# Nanobody variants against a DUF1330 protein

The target is a DUF1330 domain-containing protein from Alphaproteobacteria.

Target sequence: MAAYIIAQIDVTDLEGYKKYASQTVAIAESFGGKCLVKAGASEQIEGAGPDRHVVIEMPDVATAKAFYNSDVYRAILPIALKNSNRDLVIVEGV

Starting nanobody, numbered sequentially along the chain: EVQLVESGGGLVQPGGSLRLSCAASGFTISSKISIGWVRRAPGKGEELVARIPLRSGRQYYADSVKGRFTISADISKNTAYLQMNSLRVEDTAVYYCARYEPMDDSWGDIIIWGQGTLVTVSS

A model of the two together, with the target as the first chain:
């Protein structure tokens, strides 16, 4: 079953965050991932939420976790955490 | 014309408080934007001091000001504020209000700046 990495992001420092964001798709693709949403235009329909969203489809939950815990991704993750307020989940698909 | 006008700067002693205001005109403060305060001290670059994305309401503060400064917005007055408490000499800077509007399909923002207000913290 496919898995989805879903991030909800308010960027606090754009120049810093771009150093992370410019690398993420290539790393995800090396794990068989596919970026479905990357900071696309959004409209808040209900509730409150961040301005930007990322959705990456992964082959399965185990692969999504392997990506997140990989040395190559962990090397850039601090850049994201320093330059944004974000929430990230891994969700199993149907 | 879209404008941001800052006020409330001045001379204050260490430990004192100031409240900066940022009055918006030519647009309405709304959930589509963020408001931020950026400061520039002599011989230093710009530092994002605080930011509030109005869509999420999730406030950001620089480590140097956490617990001392509070950003807010009053939509009914079309004005944003920075409450600065426990001021230190190192807070001396020109403080700029900024409006950030997310660009579609981009991590970048369209930014409108105010002219700045001077805060001097000195004995």

All structures and changes in binding described here are computed predictions, and none has been checked by experiment.

## p.Arg55Asn and p.Ser106Val

What happens when the binder takes p.Arg55Asn in CDR2 and p.Ser106Val in CDR3?

The pair is predicted to be strongly deleterious, so the starting design remains the parent sequence. Arg55 hydrogen-bonds to target Ser42 and Gln44, and the Ser106 backbone to target Arg52. Asparagine may be too short to substitute, but the candidate has no reliable modelled placement to show this.

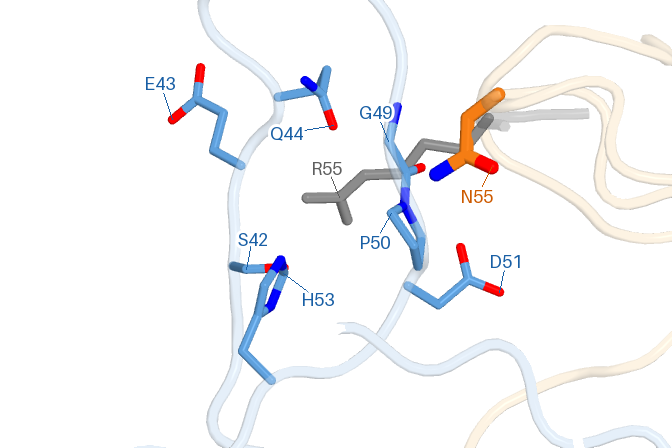
p.Arg55Asn overlaid on the parent pose near target Ser42, Gln44 and Asp51, with the old side chain gray, the new one orange and target residues blue. Here and below, any dashes link polar atoms that lie close in one sampled model; some don't hold up in repeat predictions, and the text doesn't count them.

## p.Pro53Ala and p.Arg58Tyr

How does CDR2 respond to p.Pro53Ala with p.Arg58Tyr?

This candidate is computed to be highly unfavorable. In the parent sequence, Pro53 rests against target Asp10, and Arg58 forms salt bridges with target Asp10 and Asp87. Losing either rigidity or positive charge could explain why no dependable complex emerges.

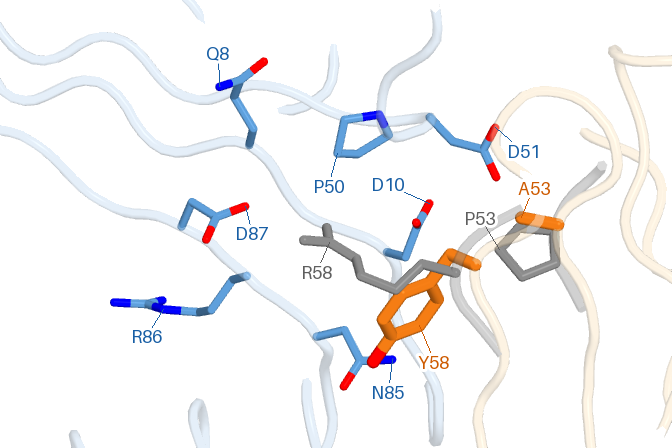
p.Pro53Ala and p.Arg58Tyr superimposed on the parent pose, beside target Asp10, Asn85 and Asp87.

## p.Arg51Val and p.Asp104Val

What do p.Arg51Val in CDR2 and p.Asp104Val in CDR3 do together?

They are predicted to be strongly deleterious. Binder Arg51 hydrogen-bonds to the backbone of target Val11, while Asp104 lies against target Ala41. A valine side chain cannot donate that bond, though the candidate's placement is uncertain and either replacement could be responsible.

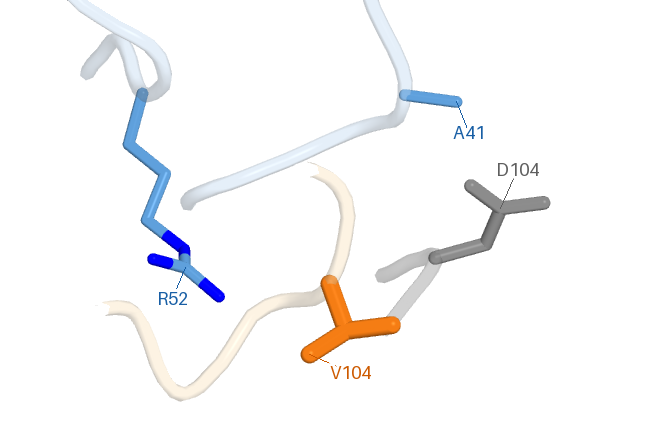
p.Asp104Val overlaid on the parent pose, with target Ala41 and Arg52.

## p.Ser34Gly and p.Asp104Thr

How does p.Ser34Gly in CDR1 fare alongside p.Asp104Thr?

The combination is computed to be very unfavorable. Binder Ser34 only grazes target Asp51, and Asp104 meets target Ala41. These modest contacts do not explain so large a loss, and the new ones cannot be assigned reliably.

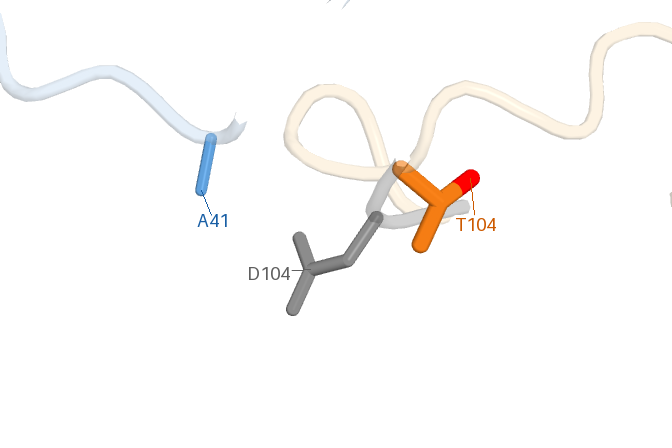
p.Asp104Thr beside target Ala41.

## p.Arg51Lys and p.Met103Ile

What follows from p.Arg51Lys combined with p.Met103Ile in CDR3?

The pair is predicted to be strongly beneficial, and both replacements enter the parent sequence. Lys51 keeps the positive charge and the bond to the target's Val11 backbone, while Ile103, like methionine, only brushes target Arg52.

Elsewhere, binder Asp105 gains a backbone bond with target Ala39, and binder Arg55 trades its Gln44 hydrogen bond and Pro50 packing for contacts with the target's Ser42 backbone and Gly49. The loops may settle better, but this candidate cannot separate the two replacements.

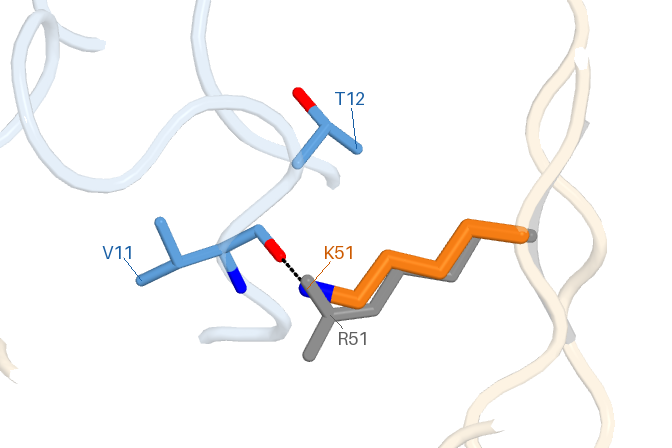
p.Arg51Lys next to target Val11 and Thr12.

## p.Ile103Phe

Does an aromatic ring, introduced by p.Ile103Phe, suit CDR3?

It is computed to be highly unfavorable, and Ile103 stays. Phenylalanine makes equally little contact with target Arg52, while binder Ser56, Asp105 and Ser106 lose backbone bonds to target Gly49, Ala39 and Arg52, respectively. The larger ring may disturb how the loops sit.

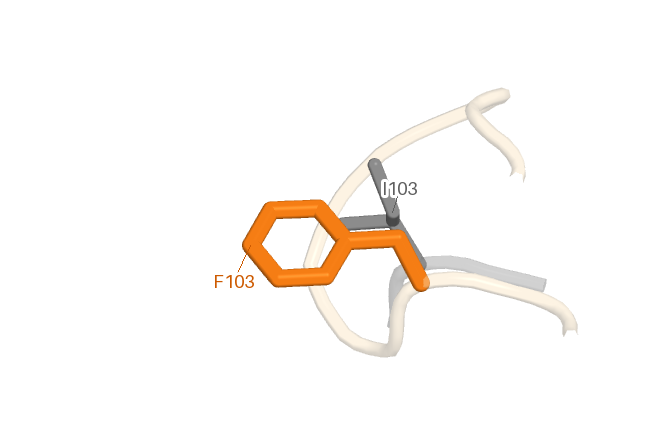
p.Ile103Phe, with no target residue near enough to draw.

## p.Ser106Asp and p.Asp109Tyr

What if CDR3 carries both p.Ser106Asp and p.Asp109Tyr?

This candidate is predicted to be deleterious. Asp106 retains the backbone bond to target Arg52, but Tyr109 gives up a salt bridge with that arginine and contact with target Leu14, leaning on target Val11 instead. New backbone bonds from binder Arg55 and Trp107 apparently do not compensate.

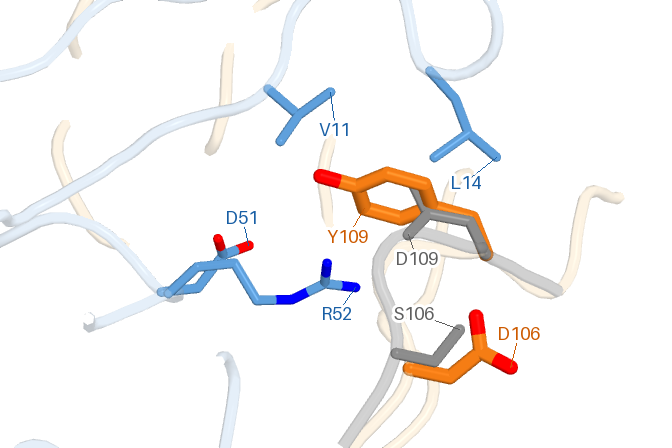
p.Ser106Asp and p.Asp109Tyr among target Val11, Leu14, Asp51 and Arg52.

## p.Ser34Thr and p.Arg55Tyr

How do p.Ser34Thr and p.Arg55Tyr compare with the parent sequence?

They are computed to be very unfavorable, with no convincing bound arrangement. Binder Ser34 is peripheral, whereas Arg55 hydrogen-bonds to target Ser42 and Pro50 and lies along target Asp51. A rigid, neutral ring probably fits this polar patch less well than a flexible cation, although Thr34 may contribute.

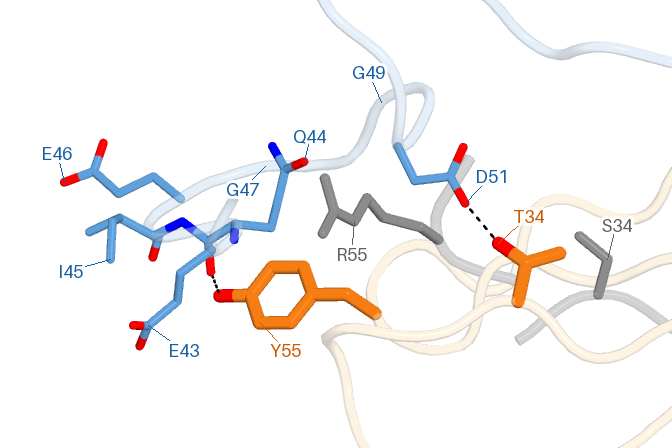
p.Ser34Thr and p.Arg55Tyr with target Glu43, Gln44, Gly49 and Asp51.

## p.Ile52Leu and p.Ser106Val

What is the effect of pairing p.Ile52Leu in CDR2 with p.Ser106Val?

It is predicted to be beneficial, and this candidate becomes the parent sequence. Neither residue at binder position 52 touches the target consistently. Val106 only skims target Ala39 and Arg52, without serine's backbone bond, and binder Trp107 loses contact with target Ile9.

The contacts do not explain the gain. Valine's acceptance here does suggest that Asn55 was the problem in its earlier pairing.

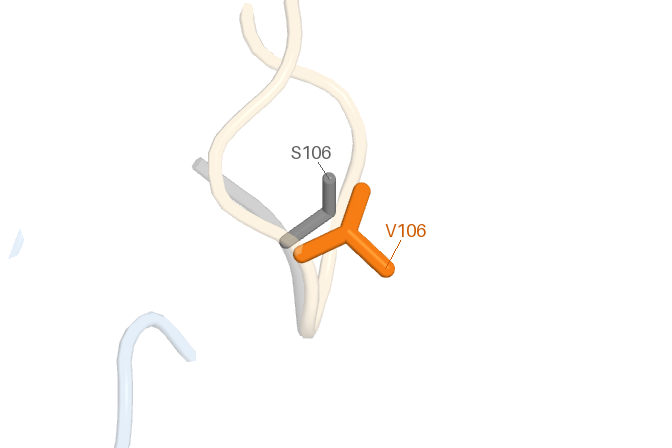
p.Ser106Val, with no target residue within drawing range.

## p.Asp109Tyr

What does p.Asp109Tyr do by itself?

It is computed to be unfavorable. Tyrosine keeps contact with target Leu14 and adds Val11, but forfeits the salt bridge to target Arg52. Although the backbones of binder Ile103 and Val106 gain bonds to that arginine, the charge pair appears to be worth more.

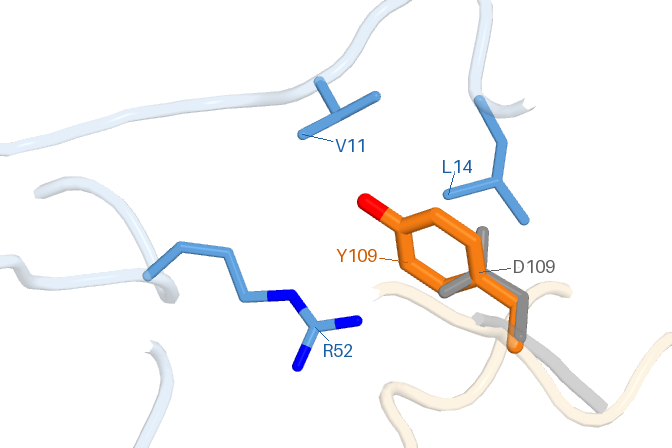
p.Asp109Tyr near target Val11, Leu14 and Arg52.

## p.Ile33Val

Does shortening a CDR1 side chain through p.Ile33Val matter?

The replacement is predicted to be neutral and is not carried forward. Neither side chain has a lasting contact with the target, and valine's similar branched, nonpolar shape probably serves the fold equally well.

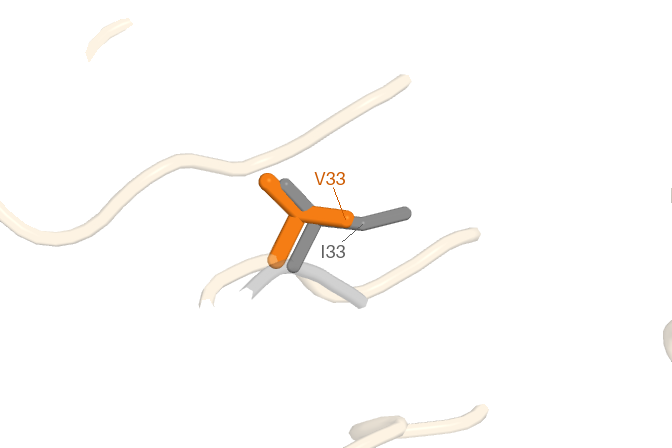
p.Ile33Val, with no target residue close enough to show.

## p.Ser34Leu and p.Arg55Lys

How does the binder fare with p.Ser34Leu and p.Arg55Lys?

The pair is predicted to be strongly deleterious, leaving the binding geometry unresolved. Lysine keeps the charge but lacks the branched guanidinium group that may sustain Arg55's network around target Ser42 and Pro50. Alternatively, Leu34 could crowd the edge near target Asp51.

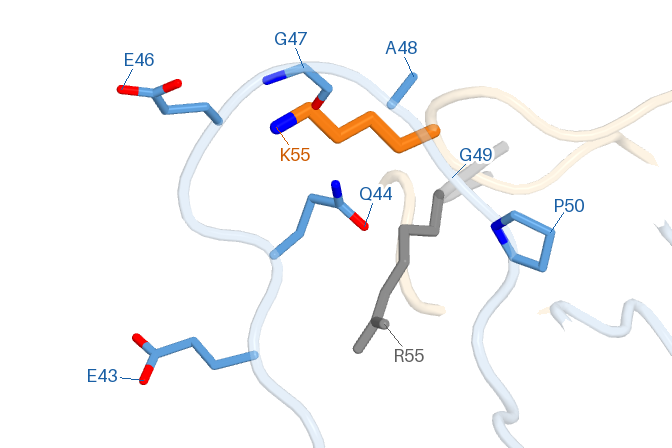
p.Arg55Lys superimposed on the parent pose, near target Gln44, Gly49 and Pro50.

## p.Lys51Arg and p.Asp109Tyr

What changes when p.Lys51Arg accompanies p.Asp109Tyr?

This candidate is computed to be highly unfavorable. Tyr109 again exchanges the salt bridge to target Arg52 for contact with target Val11, while Arg51 keeps the bond to that valine's backbone. The loss exceeds that of p.Asp109Tyr alone, suggesting a preference for Lys51 that the contacts do not explain.

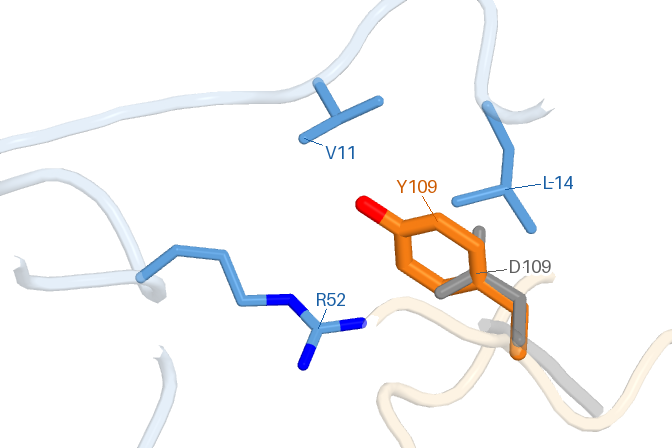
p.Asp109Tyr alongside target Val11, Leu14 and Arg52.

## p.Arg58Tyr

What is the result of p.Arg58Tyr alone?

It is predicted to be strongly deleterious. Binder Arg58 lies against target Asn85 and pairs with target Asp87, whereas tyrosine makes only glancing contact with target Asp10 and Asn85. This acidic patch seems to need a long, positively charged partner.

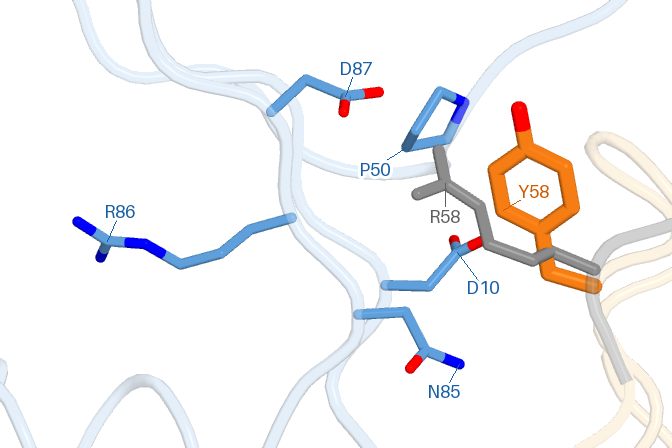
p.Arg58Tyr with target Asp10, Asn85 and Asp87.

## p.Lys51Arg and p.Pro102Tyr

How does p.Lys51Arg combine with p.Pro102Tyr in CDR3?

Together they are computed to be very unfavorable, and no trustworthy placement results. Binder Pro102 nestles against target Asp51 and Arg52, where tyrosine would add bulk and release a backbone constraint. The return to Arg51 may also account for some of the loss.

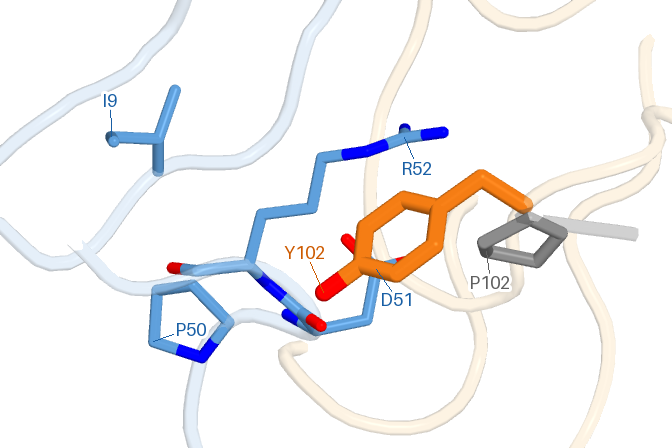
p.Pro102Tyr overlaid on the parent pose, by target Ile9, Pro50, Asp51 and Arg52.

## p.Asp109Arg

What does reversing a binder charge with p.Asp109Arg do?

The reversal is predicted to be strongly deleterious. Asp109 touches target Leu14 and forms a salt bridge with target Arg52. Arginine would likely turn that attraction into repulsion, though the modelled complex is too uncertain to show it.

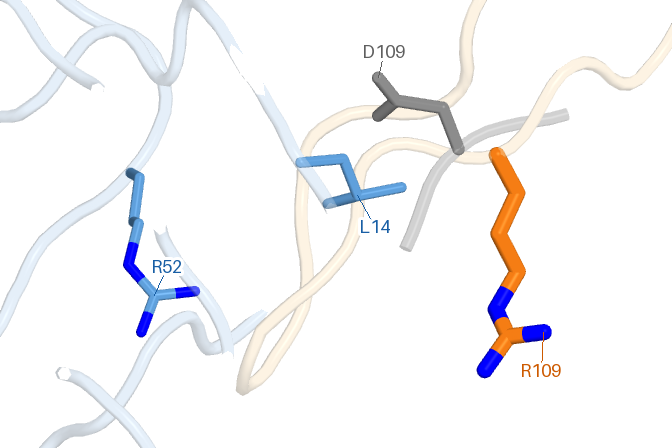
p.Asp109Arg beside target Leu14 and Arg52.

## p.Gly108Asp

How does CDR3 respond to an added charge from p.Gly108Asp?

The replacement is computed to be favorable and is kept. Asp108 preserves glycine's backbone bond to target Arg52, and its side chain now lies against target Lys18 and forms a salt bridge with it. Binder Val106 also gains a backbone bond to target Arg52. Engaging another basic residue probably explains the improvement.

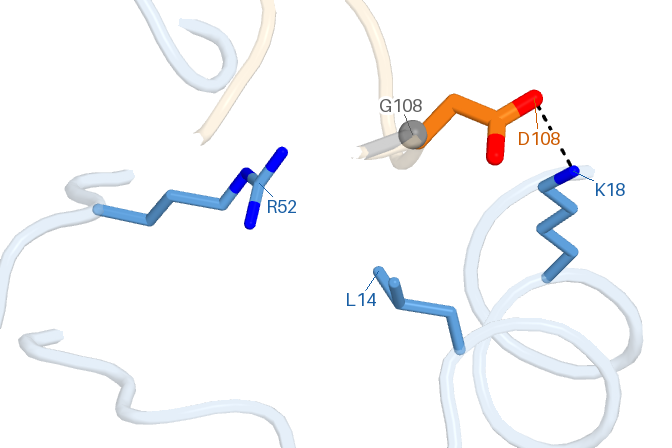
p.Gly108Asp near target Leu14, Lys18 and Arg52.

## The combined replacements

The highest-ranked candidate carries p.Arg51Lys, p.Ile52Leu, p.Met103Ile, p.Ser106Val and p.Gly108Asp. Together they are predicted to be strongly beneficial relative to the start, and the interface is modelled with confidence.

Final sequence: EVQLVESGGGLVQPGGSLRLSCAASGFTISSKISIGWVRRAPGKGEELVAKLPLRSGRQYYADSVKGRFTISADISKNTAYLQMNSLRVEDTAVYYCARYEPIDDVWDDIIIWGQGTLVTVSS

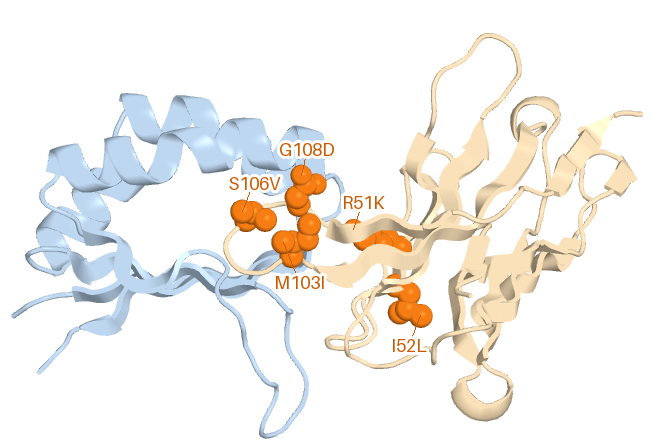
The whole final complex, with the target pale blue, the binder pale orange and side chains that differ from the start as orange spheres.

What does this target want from a binder?

In CDR2, the predictions favor long cations and hydrogen-bond donors: Lys51 at the target's Val11 backbone, Arg55 at target Ser42, Ser56 at target Asp10, and Arg58 at target Asp10 and Asp87. Binder Pro53 and Tyr60 add packing.

In CDR3, they favor acids, with Asp108 facing target Lys18 and Asp109 facing target Arg52. Beside them, the large aromatic Trp107, which is never varied, sits among target Val11, Tyr17, Ala21 and Val54.

The predictions argue against tyrosine at binder position 58, phenylalanine at 103, and tyrosine or arginine at 109. Replacements at 34, 53, 55, 102 and 104 also look risky, although each appears only in pairs, so its individual cost is uncertain.